# Fitting a minibinder around a carrier domain's phenylalanine

A phenylalanine projects from a helix of the target, a bacterial carrier domain-containing protein, with hydrophobic and charged side chains nearby. An 86-residue minibinder is modelled against this site. All structures and changes in binding described here come from computation, not from measurement.

Target sequence: MQSKAIIGKYLEDTFLFDFDDTITADTDLFKAGVIDSFGYVRMMKFLEQQFGVEISAEDILTNILVSLTSIDEFVATKIAAVSA

Starting binder: SNILRHRPEVKRLVSEFKPEMSLDEKLDLLKRLPGIEAYYNEDDPNYLIVEVNGEDEDEYEFENDDDLSKTLSMMFLAGRVELKAQ

In silico complex, binder last:
């Protein structure tokens, strides 16, 4: 299963919404009211466990991780770094 | 969640966060947020309990002080991201 599909399903199941033509892969999930700061922390810990990567405070400072697309791109970068 | 929105004092406190802060400084900053109580679980010291307005309670498991420090940094940085998204 592709990482974007895994992350997308996690978000839908955990925060109880469905991606559609209103809430898309590019939608800012904080602005949409789907997640808050505490939910963001849970999501980050999920990503570390699910993909075997480490996410630092610097990573968050340098990346805007508010949409499924941006989160997936960031995770893909971290996965590539581990495999290298 | 609601505690990090629309309040000038919350915005200021979230902006005071620095990644190089000690664990104790991060815990102090968290406890200064309006409506937040944060304390270690008395029976299980690897859990931090965060109560929001006496209604919502979250538990954060951590392996050691470094892991807790990172978790708190994530909370403050996520707060900044949330504020910028408004």
């Amino acid at each position: 299963m592709q990482s974007k599909a895994i992350i997308g399903k996690y978000l839908e199941d955990t925060f109880l919404f469905d991606f559609d033509d209103t809430i898309t892969a590019d939608t800012d999930l904080f602005k949409a009211g789907v997640i808050d700061s505490f939910g963001y922390v849970r999501m980050m810990k999920f990503l570390e466990q699910q993909f075997g990567v480490e996410i630092s405070a610097e990573d968050i400072l340098t990346n805007i991780l508010v949409s499924l697309t941006s989160i997936d791109e960031f995770v893909a970068t971290k996965i590539a770094a581990v495999s290298a | 969640s609601n505690i990090l929105r629309h309040r000038p004092e919350v915005k200021r406190l979230v902006s005071e966060f620095k990644p190089e802060m000690s664990l104790d400084e991060k815990l102090d900053l968290l406890k200064r947020l309006p409506g937040i109580e944060a304390y270690y679980n008395e029976d299980d010291p690897n859990y931090l309990i965060v109560e929001v307005n006496g209604e919502d309670e979250d538990e954060y498991e951590f392996e050691n002080d470094d892991d807790l420090s990172k978790t708190l940094s994530m909370m403050f940085l996520a707060g900044r991201v949330e504020l910028k998204a408004q």

That phenylalanine is the target's Phe38. The binder meets it with its second and third strands and its third helix, which also covers most of the remaining site. Each round alters the best design so far, and substitutions carry forward only where stated.

## Round 1: D67T and A78L

On the binder's third helix, Asp67 forms a salt bridge with target Lys45, and Ala78 rests against target Ser37 and Tyr40. What do D67T and A78L do?

Result: The modelled interaction gets much weaker. No reliable pose emerges, so the lost charge and crowding by leucine both remain possible causes.

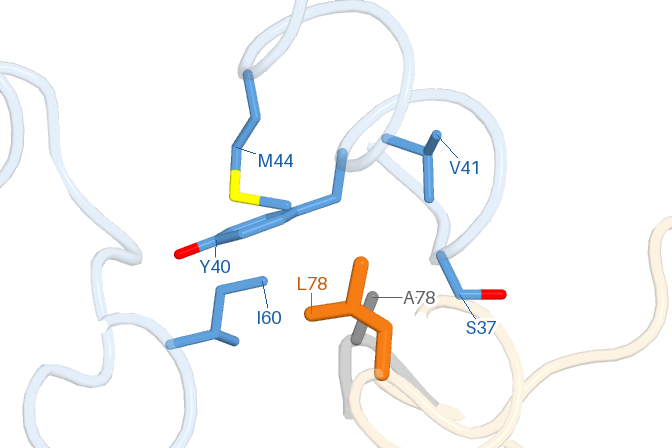
A78L is shown with the old side chain gray, the new one orange, and target Ser37, Tyr40, Val41, Met44 and Ile60 blue. Throughout, dashed lines are the polar contacts of just the one model drawn; a bond that most other predictions lack is treated as absent in the text.

## Round 2: M74F and A78F

Binder Met74 lies against target Met44, Ile55 and Ile60, one helical turn from binder Ala78. What if both become phenylalanine?

Result: The pair is predicted to be harmful. The binder cannot be placed with confidence, perhaps because rigid rings fit this surface poorly.

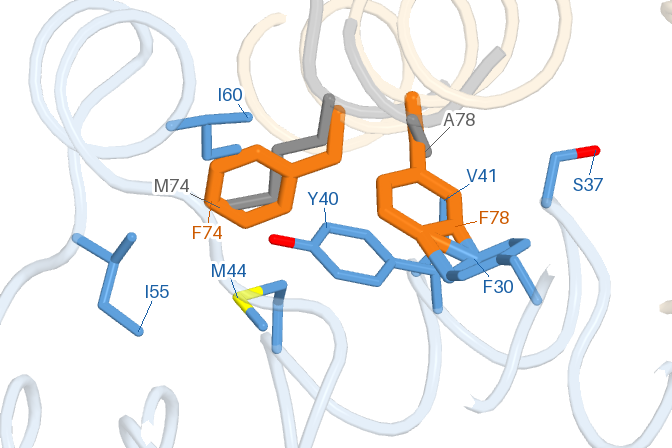
M74F and A78F near target Tyr40, Met44, Ile55 and Ile60.

## Round 3: K70G and E82P

Binder Lys70 pairs with target Glu48 and hydrogen-bonds to the Ile55 backbone. Binder Glu82 touches target Phe30 and Asp36 and hydrogen-bonds to Ser37. How do glycine and proline fare?

Result: They are predicted to destabilize the complex greatly, leaving its geometry uncertain. Both residues tend to disrupt helices, so the third helix itself may suffer.

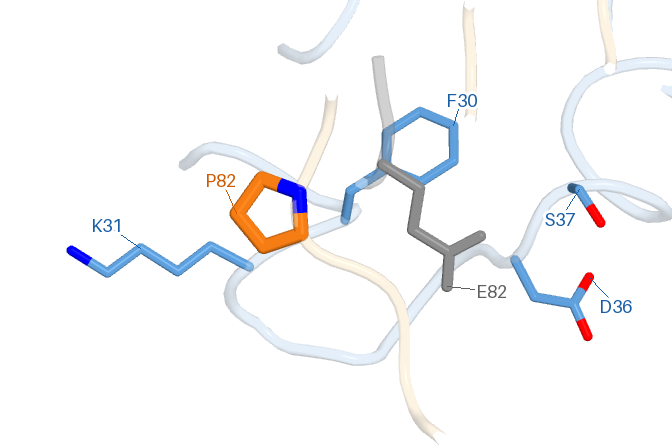
E82P beside target Phe30, Asp36 and Ser37.

## Round 4: P19W and A78M

Pro19, in a binder loop, grazes target Leu61, while Ala78 faces target Ser37 and Tyr40. What follows from P19W and A78M?

Result: This is expected to hurt badly. No dependable pose is found, though even flexible methionine may be too large for position 78.

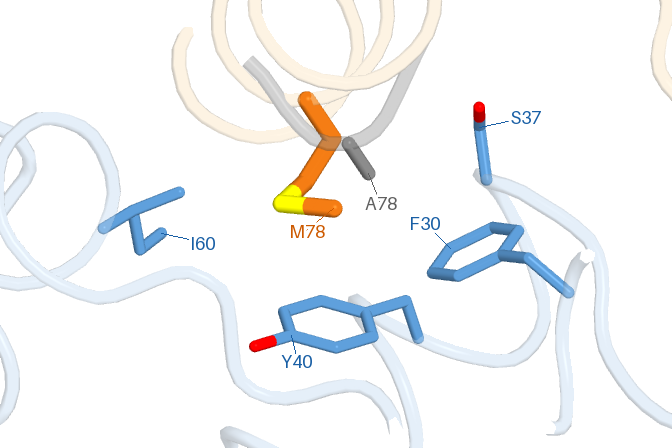
A78M among target Phe30, Ser37, Tyr40 and Ile60.

## Round 5: M75F and E82R

Binder Met75 contacts target Phe38 and Val41, and Glu82 hydrogen-bonds to target Ser37. What happens with phenylalanine and arginine in their places?

Result: The combination is predicted to be neutral and is not kept. Phe75 meets target Ser37 and Phe38, while Arg82 retains target Phe30 but loses the hydrogen bonds. Gains elsewhere, including a salt bridge from binder Lys70 to target Glu54, may offset the losses.

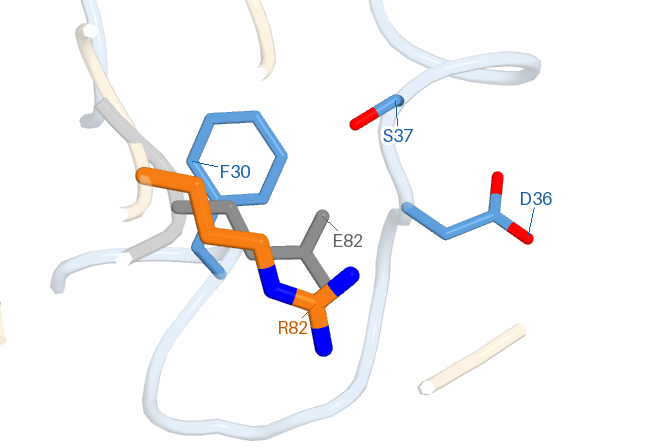
E82R with target Phe30, Asp36 and Ser37.

## Round 6: P19L and D58Y

Binder Pro19 only brushes target Leu61, and Asp58, on the third strand, hardly reaches target Phe38. What do leucine and tyrosine change?

Result: The modelled interaction gets much stronger, and both substitutions carry forward. Tyr58 lies against target Phe38 and hydrogen-bonds to Asp36, while Leu19 touches target Glu58. Tyrosine plausibly suits this mix of aromatic and acidic neighbours better than aspartate, although its effect is not isolated.

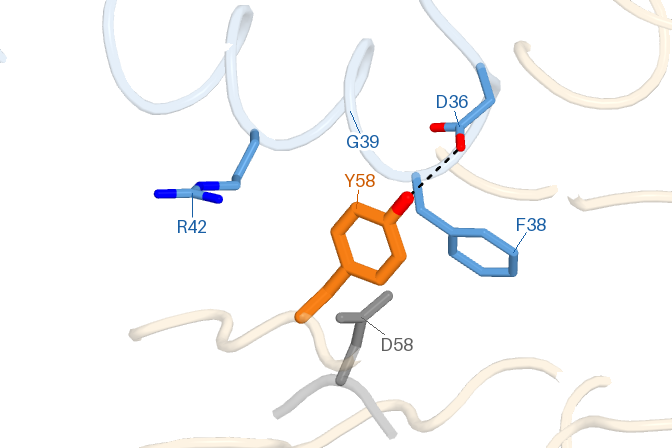
D58Y near target Asp36, Phe38, Gly39 and Arg42.

## Round 7: Y58Q and M75V

Binder Tyr58 now spans target Asp36 and Phe38, and Met75 covers target Phe38 and Val41. How do Y58Q and M75V compare?

Result: They are predicted to be strongly deleterious. Gln58 hydrogen-bonds to target Arg42 instead of Asp36. Both new residues still reach Phe38, but probably bury less of it.

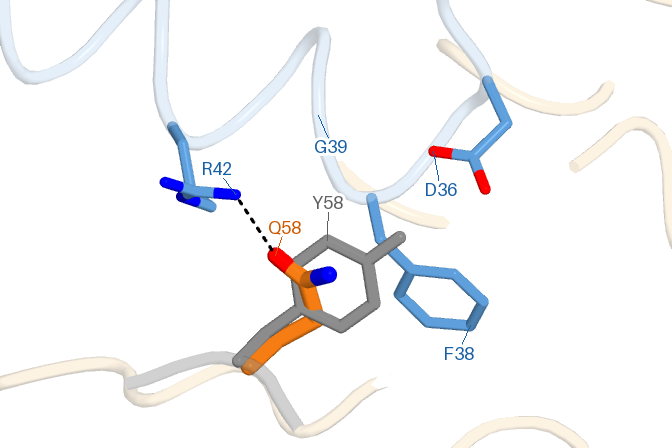
Y58Q beside target Asp36, Phe38 and Arg42.

## Round 8: L30P and A78I

Leu30, in the binder's second helix, skims target Phe38. Binder Ala78 sits against target Tyr40 and Ser37, its backbone hydrogen-bonded to the serine. What if they become proline and isoleucine?

Result: A far weaker interaction is predicted, with no trustworthy pose. Proline could distort the fold, and branched isoleucine could crowd the interface.

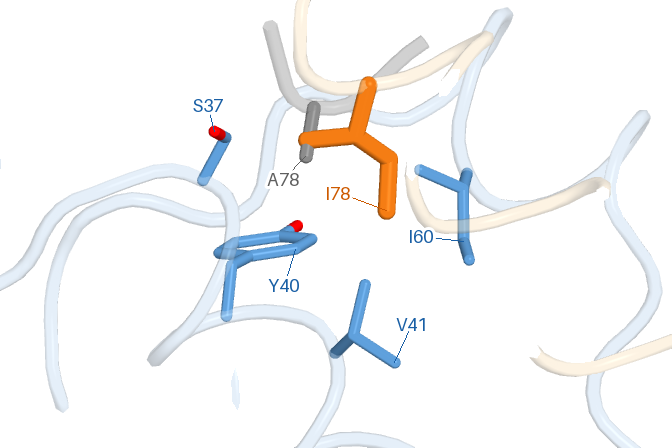
A78I with target Ser37, Tyr40, Val41 and Ile60.

## Round 9: I3N and M75K

Ile3, in the binder's first helix, has no lasting target contact, whereas Met75 touches target Phe38 and Val41. What comes of I3N and M75K?

Result: The pair is expected to hurt severely. The binder's placement becomes uncertain, and burying lysine's charge against hydrophobic side chains is a likely cost.

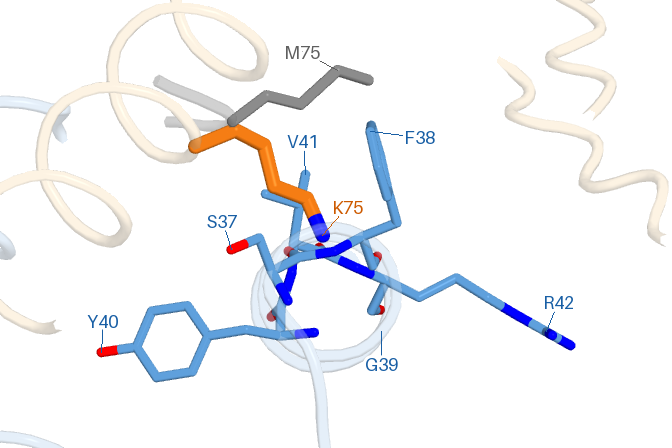
M75K, laid onto the earlier design's pose, near target Phe38 and Val41.

## Round 10: M74L

Binder Met74 currently reaches target Val41, Ile55, Ser56 and Ile60. What does leucine do here?

Result: The modelled interaction gets weaker. Leu74 keeps only Val41, suggesting that this patch calls for methionine's length and flexibility as well as its hydrophobicity.

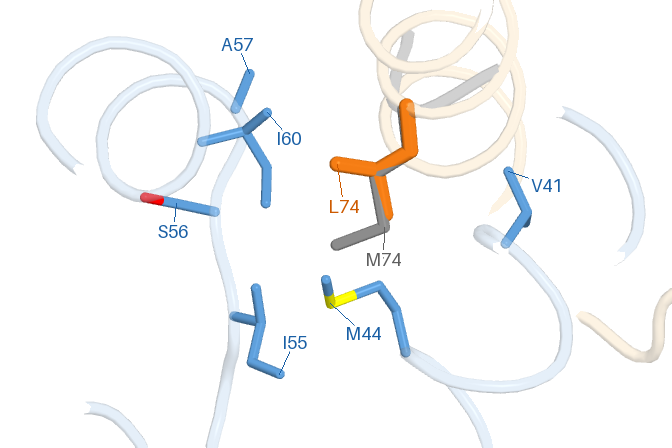
M74L among target Val41, Ile55, Ser56 and Ile60.

## Round 11: I3F and K70D

Binder Ile3 makes no steady contact, and Lys70 engages target Glu48 and the Ile55 backbone. What is the effect of I3F with the charge reversal K70D?

Result: Together they are predicted to be beneficial, and both are kept. Asp70 rests on target Ser56 and hydrogen-bonds to the Ala57 backbone, while Phe3 lightly touches target Phe38. Ala57 begins a helix, where an exposed backbone NH group would plausibly welcome a carboxylate.

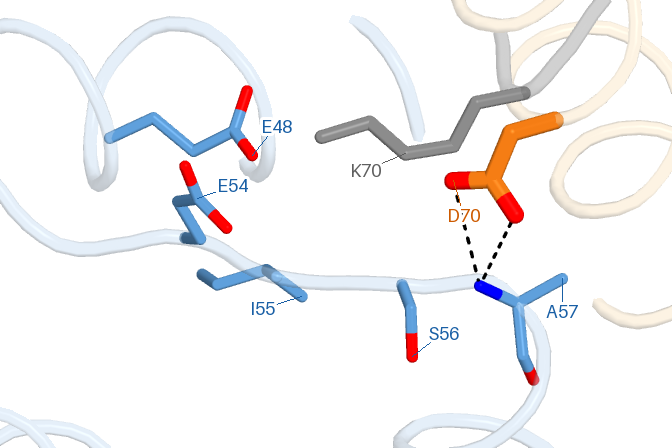
K70D near target Glu48, Ile55, Ser56 and Ala57.

## Round 12: F3W and M74L

Binder Phe3 grazes target Phe38, and Met74 contacts target Val41, Ile55, Ser56, Ala57 and Ile60. How does tryptophan at 3 combine with leucine at 74?

Result: The pair is predicted to destabilize the complex substantially. Trp3 gains target Ser37 and Phe38, but Leu74 again holds only Val41, and binder Asp70 loses its contacts. These losses seem to outweigh anything tryptophan adds.

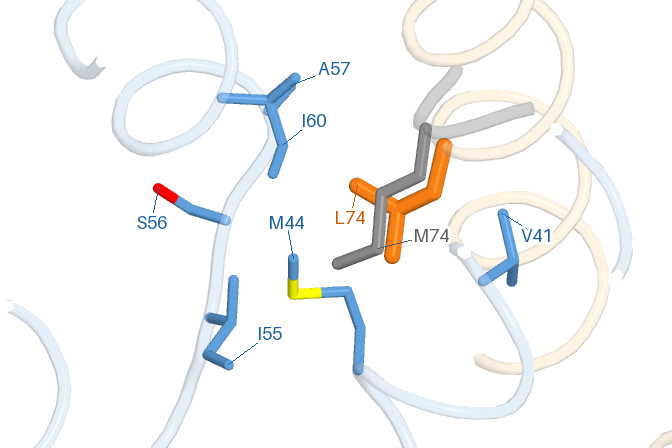
M74L with target Val41, Ile55, Ser56, Ala57 and Ile60.

## Round 13: D70K and M75F

Binder Asp70 meets target Ser56 and Ala57, while Met75 lies on target Phe38 and Val41. What happens with D70K and M75F?

Result: They are predicted to be harmful. Lys70 returns to target Glu48 and Ile55, and Phe75 adds target Ser37, but binder Leu30 and Val50 lose their packing against Phe38. Either substitution could be responsible on this evidence.

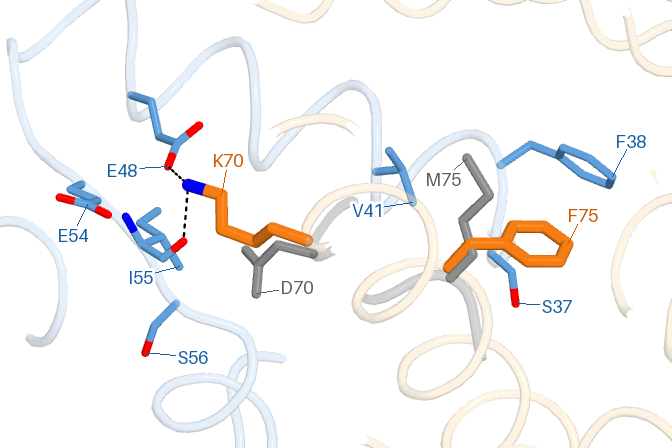
D70K and M75F near target Phe38, Val41, Glu48 and Ile55.

## Round 14: L77S and E82T

Binder Leu77 touches target Ala57 and Leu61, and Glu82 engages target Phe30, Asp36 and Ser37. How do serine and threonine perform?

Result: The modelled interaction gets far weaker. Ser77 stays beside the hydrophobic patch but probably covers it poorly. Thr82 keeps only a hydrogen bond to target Ser37, and binder Asp70 loses its contacts.

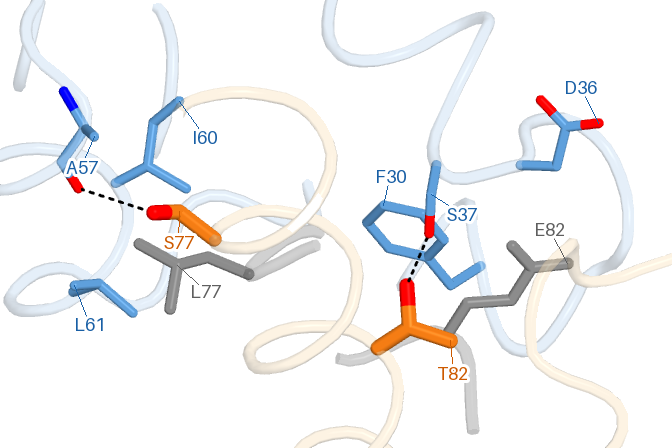
L77S and E82T with target Phe30, Ser37, Ala57 and Leu61.

## Round 15: A78I and A85E

Binder Ala78 faces target Ser37 and Tyr40, and Ala85, near the helix end, touches target Phe30 and Lys31. What do A78I and A85E bring?

Result: They are expected to hurt greatly. Ile78 adds target Phe30 and Ile60, and Glu85 forms a salt bridge with target Lys31, gains that do not explain the outcome. Crowding at 78, or repulsion between Glu85 and nearby target Asp28, might.

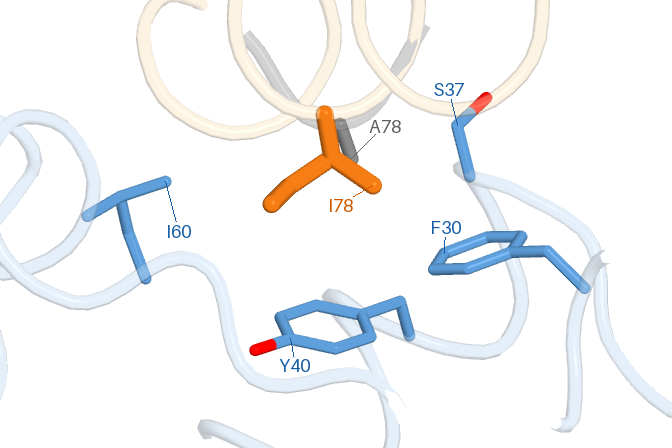
A78I among target Phe30, Ser37, Tyr40 and Ile60.

## Round 16: D70K

Binder Asp70 contacts target Ser56 and the Ala57 backbone. What does D70K do alone?

Result: It is predicted to be deleterious. Lys70 regains its salt bridge with target Glu48 and its bond to the Ile55 backbone, yet aspartate's fit at the helix start appears to be worth more. This substitution could also account for round 13.

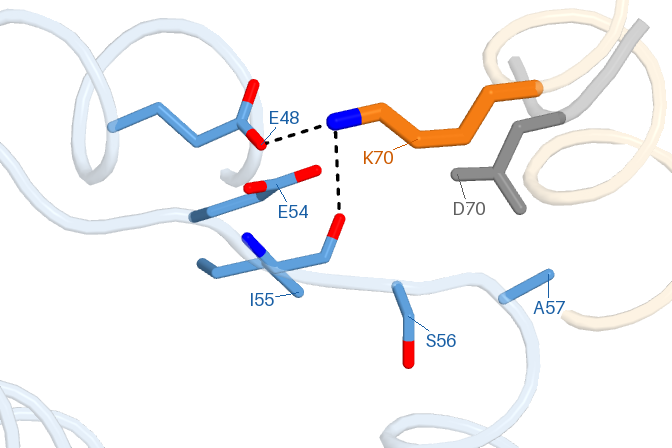
D70K beside target Glu48, Ile55, Ser56 and Ala57.

## Round 17: G79I

Gly79, in the binder's third helix, makes only glancing contact with target Ser37. What if it becomes isoleucine?

Result: G79I is predicted to stabilize the complex and is kept. Ile79 presses against Ser37 and forms a backbone hydrogen bond to it, while the backbone of binder Glu59 bonds to target Arg42. Isoleucine may fill a gap and make the helix less flexible.

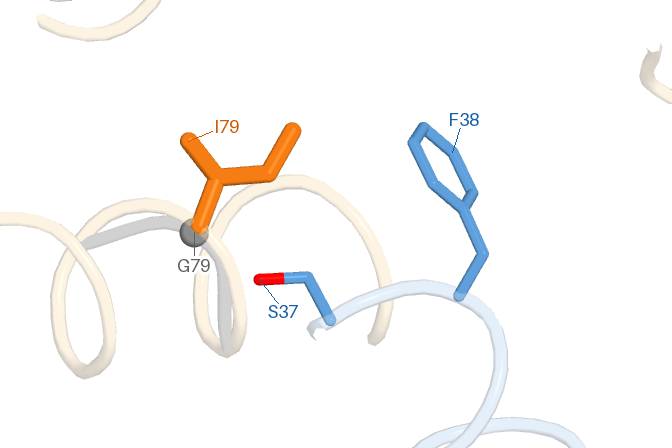
G79I next to target Ser37 and Phe38.

## Round 18: Y58Q and A85K

Binder Tyr58 hydrogen-bonds to target Asp36 and covers Phe38 and Gly39, while Ala85 touches target Phe30 and Lys31. How do glutamine and lysine fare?

Result: The modelled interaction gets weaker. Gln58 again switches its hydrogen bond to target Arg42, and Lys85 forms a salt bridge with target Asp28. Losing the tyrosine, as in round 7, is the likelier cost.

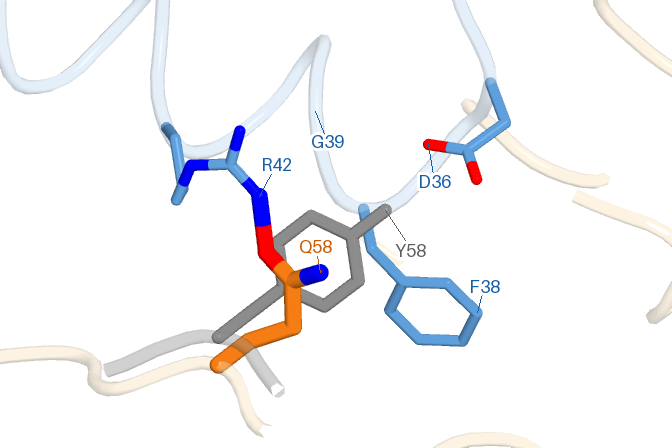
Y58Q with target Asp36, Phe38, Gly39 and Arg42.

## The best design

The design from round 17 is the best overall, carrying I3F, P19L, D58Y, K70D and G79I. Its interface is confidently predicted, and its modelled interaction is much stronger than that of the starting binder.

Final binder: SNFLRHRPEVKRLVSEFKLEMSLDEKLDLLKRLPGIEAYYNEDDPNYLIVEVNGEDEYEYEFENDDDLSDTLSMMFLAIRVELKAQ

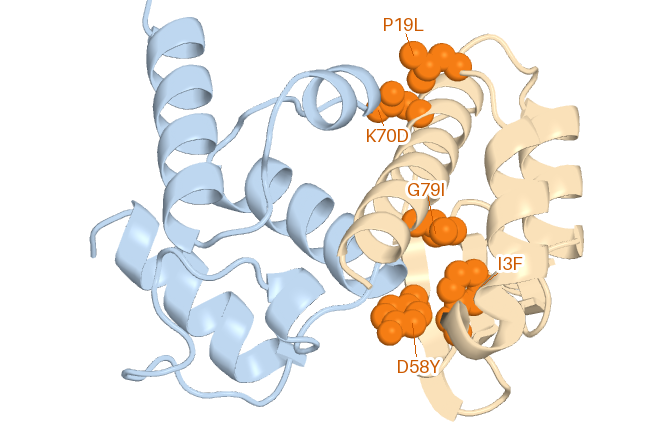
The final complex, with the target pale blue, the binder pale orange and side chains that differ from the start as orange spheres.

## What does this target want from a binder?

The predictions favor a hydrophobic enclosure for target Phe38, supplied by binder Phe3, Leu30, Ile36, Val50, Val52, Tyr58 and Met75. Tyrosine at 58 also offers a hydrogen bond to target Asp36. Position 75 seems to want a large nonpolar residue: phenylalanine may be tolerated, whereas variants with valine or lysine fare poorly.

Along the third helix, single substitutions support aspartate over lysine at 70, facing the target's Ala57 backbone, methionine over leucine at 74, reaching target Ile55 and Ile60, and isoleucine over glycine at 79, against target Ser37. Paired substitutions suggest, less firmly, keeping position 77 hydrophobic and 78 small, since every variant with a larger residue at 78 is predicted to bind more weakly. Glutamate at 82 links target Phe30, Asp36 and Ser37, though arginine is predicted to be harmless alongside M75F.

The predictions argue against putting proline in the binder's helices or charge against Phe38, and against assuming that an added salt bridge or contact makes a better design.